# Fitting a minibinder to a DUF86 domain-containing protein

The site on this DUF86 domain-containing protein from Sphingomonadaceae poses a problem of mixed chemistry. Its helices display leucine, isoleucine, valine and methionine alongside charged and polar side chains. A binder has to cover the greasy surface without stripping water from polar groups that it cannot pair with.

The target sequence is: MGRPLTDLDLRLAAELDHARDMLVMMGDELSTDFAVVSRHGLSLQAIDIVGQMLGHIANVVRSEDRPHAVEQIGMCDLKAKLSRAA

The starting binder, 92 residues long, is: MSEIIIEFVLAILFFAIRALEDIEDDNPNLSDSTRRMIRDNIDFLRRIIDRLVFAEVYVEFSPDTRPFFFNPSVRSFTIEDFEFRISPRKED

Here is the predicted structure of the unmutated complex.
């Protein structure tokens, strides 16, 4: 832990969290529509995965110890991508 | 490091927008409130993209680059050549 957080870091993290929340609400709404679920089940799952990734990225961006935050991520593919960035 | 994170954020936001647009385009019978919700999500995601592109990376991250490929046979998608597996549906 050791890098100071910038205003850009905090602003980005807040925007990503808000996007995650909006996508979660959108996925919940769309999941009540049988036609959407039947035709776009893969897209709904992909939106859910994107929401999860946005939440994890926001957490990494706001962390004072980014390598530690990345190590806590359970999504293996995302962790691998971000570990190269850290 | 922030460049890699920003590029990946742009890719997944663009991917999410395309998924929502496909749902909107393919389902003309959505309620007005659902369509508005989809458009509000798309508009918000685009605002984030615009801020990131304006501030940091527009020249290096073409908006016309397709960020994903669905493969229905293996239930996966790809962002920036990084494949993500979609969990199998509960079946049976």

The binder meets the target mainly through two helices and also has three strands. Structures and outcomes alike are computed rather than measured, with each effect obtained by comparing predicted interfaces. Every round mutates the best design so far. Target residues are labelled as such, and all others belong to the binder.

## Round 1: M1D/I86S

M1, at the binder's N-terminus, rests against target R66, A85 and A86, while loop residue I86 has no lasting contact. The pair of mutations gives a predicted loss, so the starting design stays.

D1 only grazes target A85. A short, charged aspartate probably cannot replace methionine's flexible, nonpolar surface, although its effect is not separated from that of I86S.

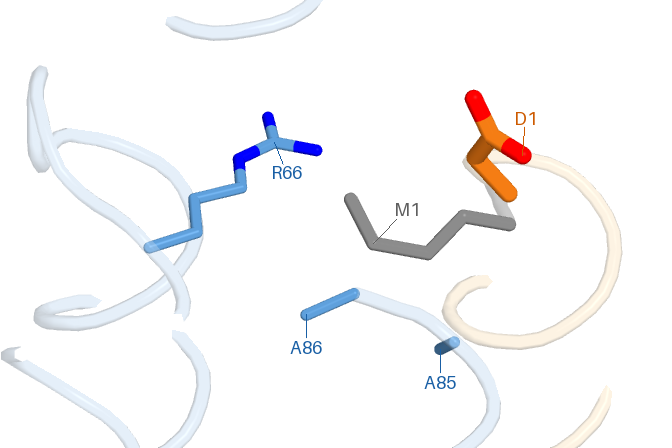
M1D is shown near target R66, A85 and A86, with the old side chain gray, the new one orange and target residues blue. The close-ups each come from a single predicted structure, whose polar contacts are dashed; only those that persist from model to model count as bonds in the text.

## Round 2: F8W/F44P

F8 in helix 1 sits among target M53, I57, L78 and K81, and F44 in helix 2 covers target H18, A19 and M22. The modelled interface deteriorates, and both mutations are dropped.

W8 keeps only target K81, and P44 only target M22. Tryptophan may be too bulky for the space phenylalanine fills, while proline offers less surface and tends to distort a helix. Either could account for the loss.

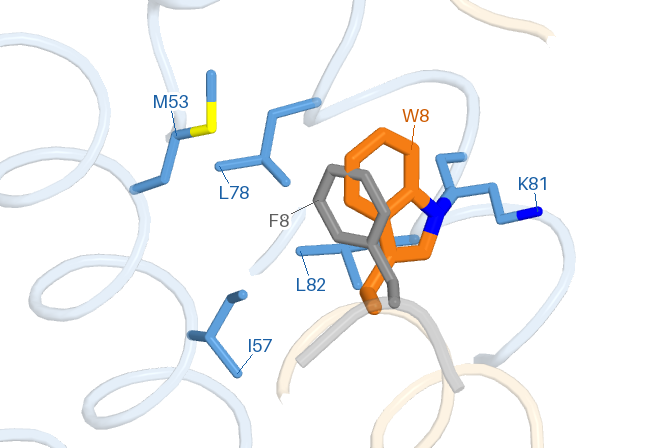
F8W is shown among target M53, I57, L78, K81 and L82.

## Round 3: M1W/I5Y/R51K/I86M

M1 lies against target R66, A85 and A86, and I5 in helix 1 brushes target I57, V61, L82 and A85. R51 in helix 2 forms a salt bridge with target E15, while I86 has no regular partner. This variant underperforms in silico and is set aside.

Y5 meets target V60, L82 and A85, K51 preserves the salt bridge, and M86 stays unengaged. W1 merely skims target D9, L12 and R66, so poorer terminal packing is again a plausible contributor.

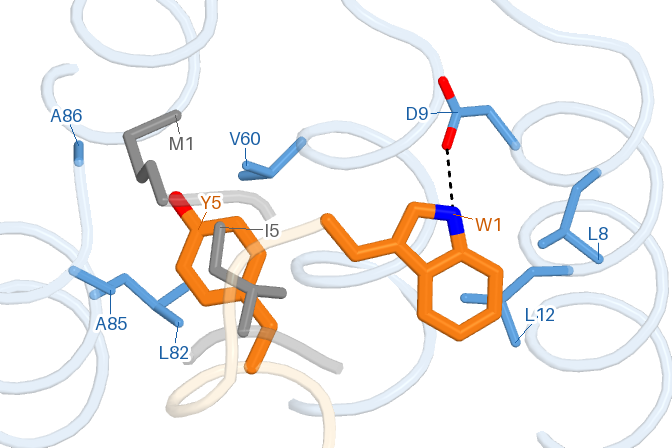
M1W/I5Y is shown near target D9, L12, V60, L82 and A85, with the old binder laid onto the new pose.

## Round 4: I4E/R51L

I4 in helix 1 touches target A85, and R51 pairs with target E15. The mutations are predicted to be tolerated but bring no advantage, so neither is kept.

E4 still reaches target A85, and L51 trades the salt bridge for nonpolar contact with target L12. The bridge therefore seems dispensable, at least when other packing replaces it.

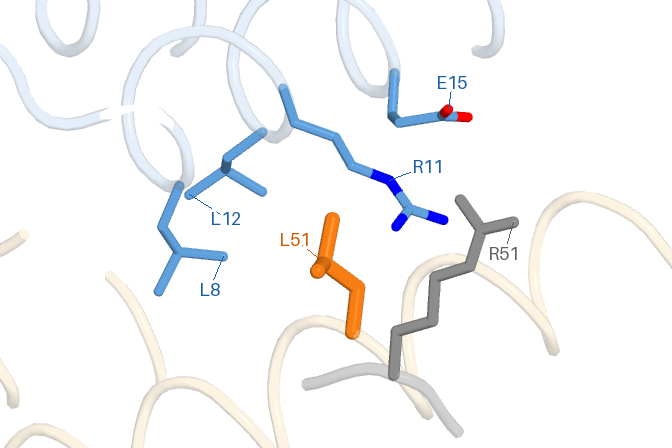
R51L is shown beside target L8, R11, L12 and E15.

## Round 5: V9Y/L20A/I38T/S87P

In helix 1, V9 contacts target L16 and I57, and L20 contacts target M26 and I47. I38 in helix 2 also meets target M26, whereas loop residue S87 has no stable contact. The calculation strongly disfavors this set, which is discarded.

The variant cannot be placed reliably on the target, so its contacts are unknown. Tyrosine may crowd a space suited to valine, while alanine and threonine may leave target M26 poorly covered.

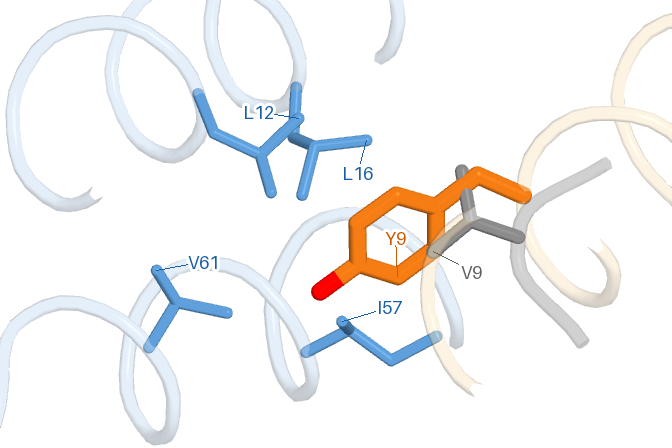
V9Y is shown with target L12, L16, I57 and V61.

## Round 6: L30R/I48R

The binder's L30, in the loop between the helices, lightly touches target D33 and V36. I48 in helix 2 leans on target E15. The result is a predicted loss, and the starting design stands.

R30 forms a salt bridge with target D33, and R48 forms one with target E15. However, R30 also approaches the like charge of target R39, and contacts with target M22, E29 and L30 are lost elsewhere. The new ion pairs apparently do not repay these costs.

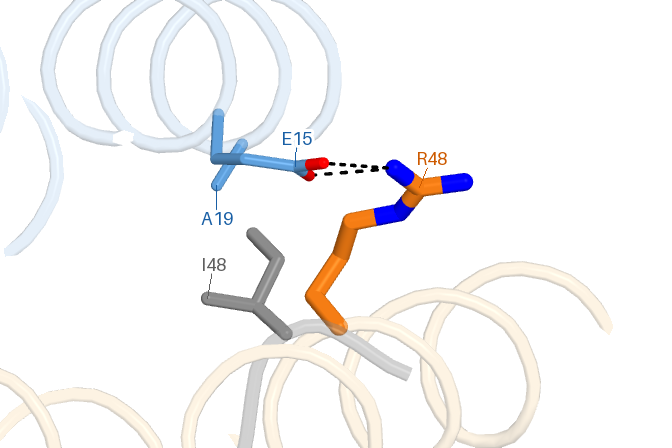
I48R is shown next to target E15 and A19.

## Round 7: M37N/F70V

M37 in helix 2 spreads over target M25, M26 and E29, while F70 in strand 1 makes no consistent contact. The modelled interface improves, and M37N/F70V is carried forward in the best design so far.

N37 stays against target M26 and adds a hydrogen bond to target E29, while V70 just brushes target L42. An amide plausibly suits this boundary between nonpolar and acidic surface, though the gain cannot be assigned to either mutation alone.

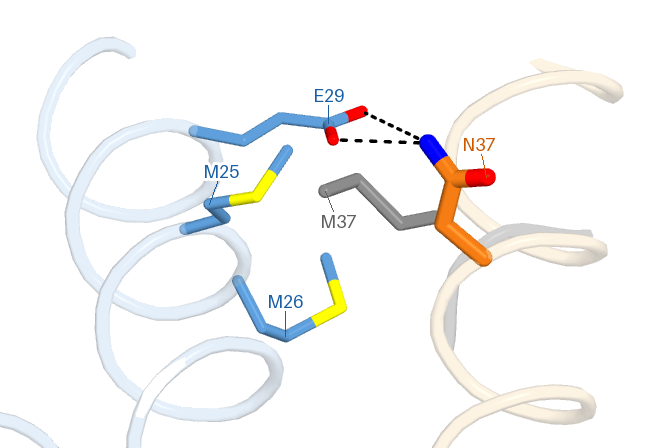
M37N is shown with target M25, M26 and E29.

## Round 8: T34W/I48N

In helix 2, T34 both touches and hydrogen-bonds to target E29, and I48 lies against target E15. Together the mutations are predicted to be severely damaging, and they are rejected.

No dependable bound arrangement emerges. Tryptophan replaces a small hydroxyl-bearing group with a large ring, and asparagine removes nonpolar surface, so either change could be responsible.

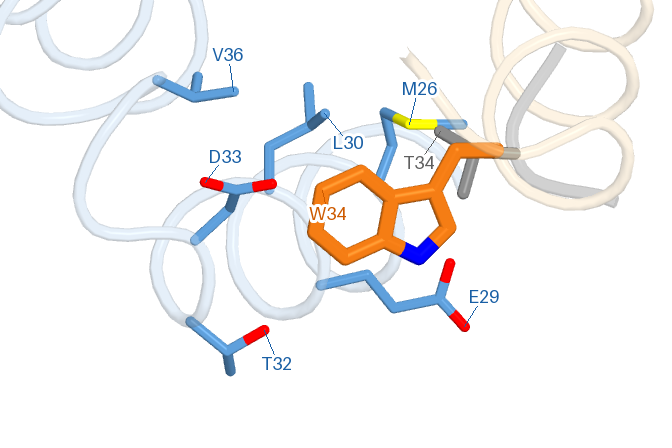
T34W is shown near target M26, E29, L30 and D33.

## Round 9: D40N/D81S

D40 in helix 2 grazes target M22, and loop residue D81 has no settled partner. The prediction is essentially unchanged, and the mutations are not retained.

N40 and S81 engage the target as little as their predecessors, and some contacts from F82, F84 and I86 fade. Neither negative charge appears important to the interface.

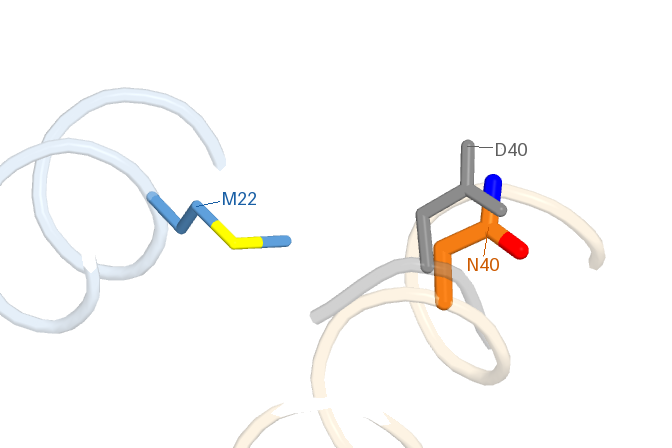
D40N is shown beside target M22.

## Round 10: I4V/D40N/R75E/F84Y

I4 touches target A85, D40 skims target M22, and R75 in strand 2 skims target Q45. F84 in strand 3 rests on target M53 and D77. In silico, this variant roughly matches the best design so far and does not replace it.

V4 and N40 behave like the old residues, while E75 and Y84 have no persistent contact. The packing at position 84 thus seems to contribute little here.

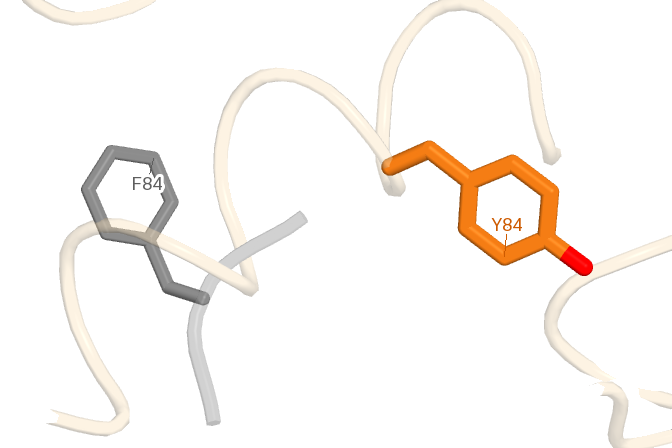
F84Y is shown with the old binder laid onto the new pose and no target residue close enough to draw.

## Round 11: F68L/R75G

Loop residue F68 has no regular contact, and R75 only just reaches target Q45. The calculation is indifferent to the pair, so the design stays as it is.

Neither L68 nor G75 engages the target steadily. With glutamate and glycine both tolerated, position 75 looks peripheral.

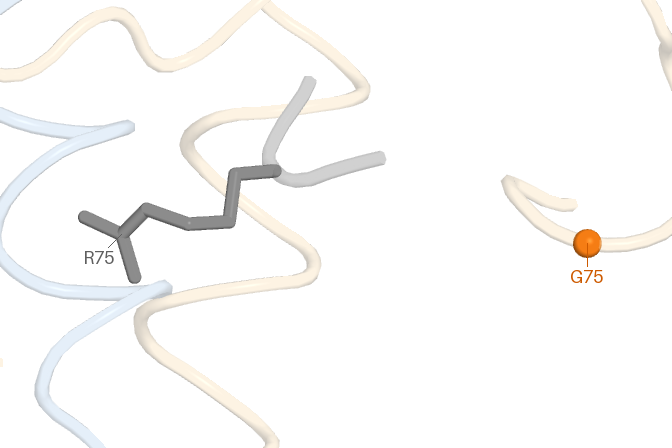
R75G is shown with the old binder overlaid on the new pose and no target residue within drawing range.

## Round 12: F8V/N27H/S33N/I48P

F8 nestles among target M53, I57, L78 and K81, and loop residue N27 contacts target V36. In helix 2, S33 brushes target E29 and I48 meets target E15. The combination is disfavored by the calculation and is dropped.

H27 lies against target A35, V36, R39 and H40, hydrogen-bonding to the last, and N33 still brushes target E29. V8 and P48 make only glancing contacts. An underfilled hydrophobic patch and a proline within a helix probably outweigh anything histidine adds.

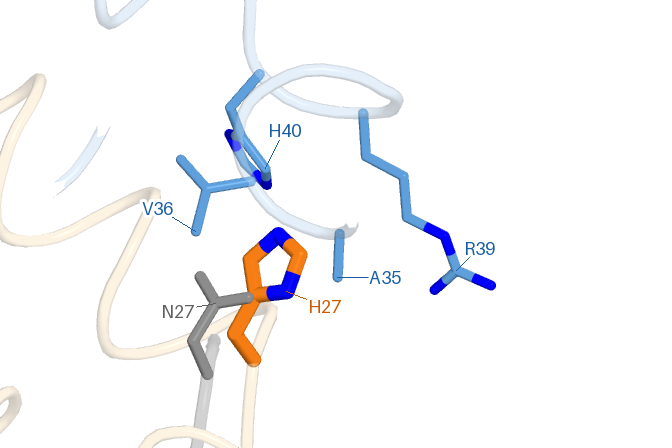
N27H is shown with target A35, V36, R39 and H40.

## Round 13: I5F/F15M/D26N/E83F

Along helix 1, I5 touches target A85, F15 covers target A46 and V50, and D26 hydrogen-bonds to target R39 and H40. E83 in strand 3 grazes target D77. The predicted effect is neutral, and nothing is carried forward.

The binder shifts on the target. F5 adds target L82, M15 keeps the old partners, N26 retains only the backbone hydrogen bond with target R39, and F83 is unengaged. New hydrogen bonds from D22 to target H40 and S43 may help offset packing lost by F82 and F84.

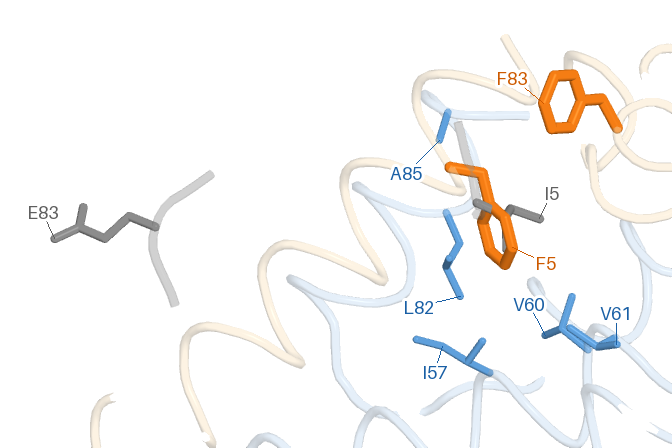
I5F/E83F is shown with target I57, V60, V61, L82 and A85.

## Round 14: F15V/A19Q/V57G/I86L

F15 lies over target A46 and V50, and the binder's A19, a turn along helix 1, touches target I47. In the loops, V57 has no lasting contact and I86 meets target L42 and Q45. This set yields a predicted gain, and all four mutations enter the best design so far.

Q19 keeps target I47 while also touching and hydrogen-bonding to target S43. V15 retains target V50, L86 moves to target I49, G57 stays unengaged, and A16 gains target L23. Glutamine's nonpolar stem and polar tip plausibly suit adjacent isoleucine and serine, but no variant isolates its contribution.

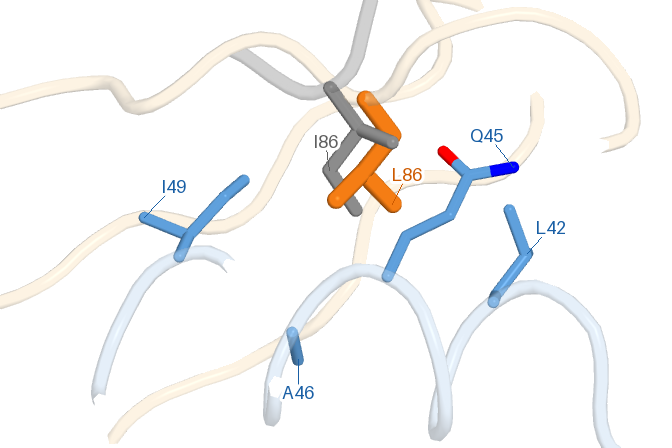
I86L is shown near target L42, Q45, A46 and I49.

## Round 15: I23Q/T34N

I23 in helix 1 sits against target L30, V36 and H40, and T34 hydrogen-bonds to target E29. The modelled interface deteriorates sharply, and the pair is discarded.

The binder's placement is too uncertain to assign contacts. Glutamine may bury a polar amide against leucine and valine, and asparagine may not reproduce threonine's hydrogen-bond geometry.

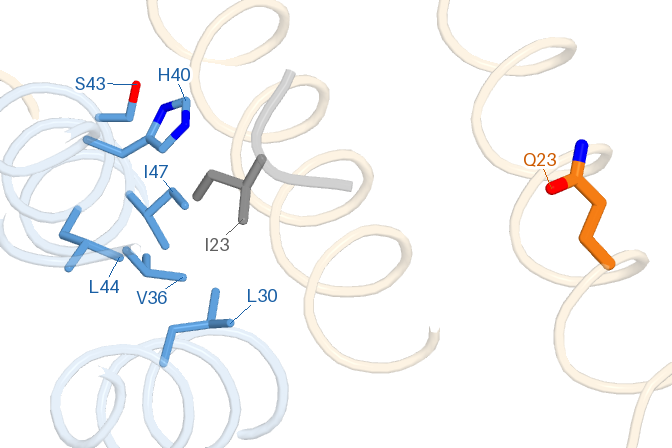
I23Q is shown near target L30, V36 and H40, with the variant laid onto the earlier design's pose.

## Round 16: I23Q/R51H/F82Q/E91A

I23 contacts target L30, V36 and H40, and R51 pairs with target E15. F82 in strand 3 rests on target D77 and K81, while E91 near the C-terminus has no stable partner. A large predicted loss follows, so none of the mutations is kept.

Again there is no trustworthy bound structure. I23Q is shared with the previous round and is the natural suspect, although it never appears alone.

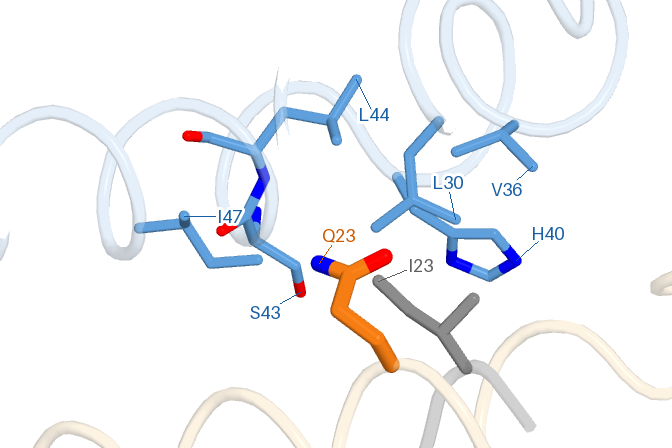
I23Q is shown among target L30, V36, H40, S43, L44 and I47.

## Round 17: A16S/N41H/L45F/R51K

A16 in helix 1 fits against target L23 and V50. In helix 2, N41 contacts target M22 and M26, L45 skims target A19 and L23, and R51 pairs with target E15. The variant underperforms by a wide margin in silico and is rejected.

H41 adds a hydrogen bond to the backbone of target M22, F45 settles against target A19 and L23, and K51 keeps the salt bridge. However, S16 scarcely reaches its partners, and L13, V15 and L20 lose target L54, V50 and I47, respectively. Extra bulk on helix 2, or a hydroxyl in a greasy spot, may loosen the packing of helix 1.

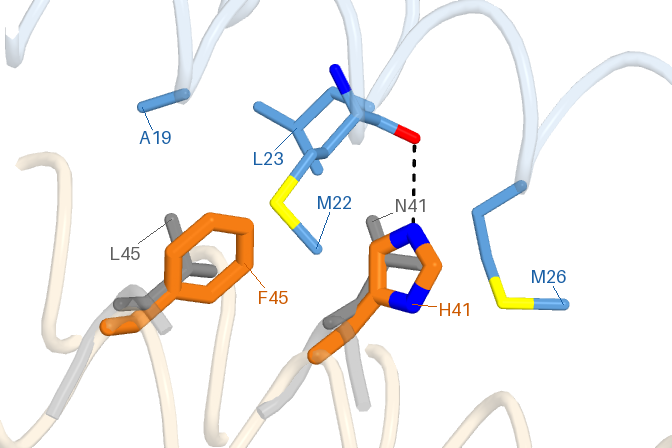
N41H/L45F is shown with target A19, M22, L23 and M26.

## What this target wants from a binder

The best design overall comes from round 14 and carries F15V/A19Q/M37N/V57G/F70V/I86L. It far outperforms the start in silico, and its interface is predicted with confidence.

Its sequence is: MSEIIIEFVLAILFVAIRQLEDIEDDNPNLSDSTRRNIRDNIDFLRRIIDRLVFAEGYVEFSPDTRPFFVNPSVRSFTIEDFEFRLSPRKED

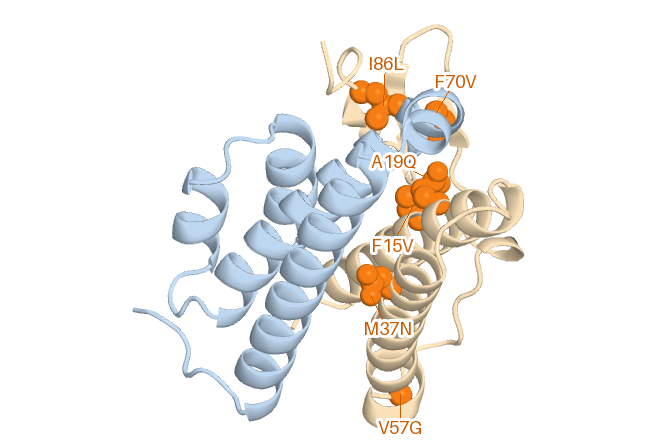
The final complex is shown with the target pale blue, the binder pale orange and side chains that differ from the start as orange spheres.

Because every round combines mutations, preferences at single positions are inferences. The predictions favor a closely fitted nonpolar face on helix 1. F8 fills the patch around target M53, I57 and L78, while V9, I12, L13, V15, a small A16 and L20 continue the stripe. I23 completes it at target L30 and V36. On helix 2, they favor keeping hydrophobic I38, F44 and I48 along the target helix that runs from E15 to M26.

Neutral polar side chains are favored where that surface meets polar groups, with Q19 at target S43, and T34 and N37 at target E29. Positions 4, 40, 68, 75 and 81 appear permissive, and the salt bridge from R51 seems replaceable.

The calculations disfavor variants that resize F8, put proline in helix 2, replace M1, T34 or I48, or introduce polar groups at A16, I23 or I38. Added bulk at V9, N41 or L45 is also suspect. Above all, they favor new hydrogen bonds and contacts that leave the hydrophobic fit of the two helices largely intact.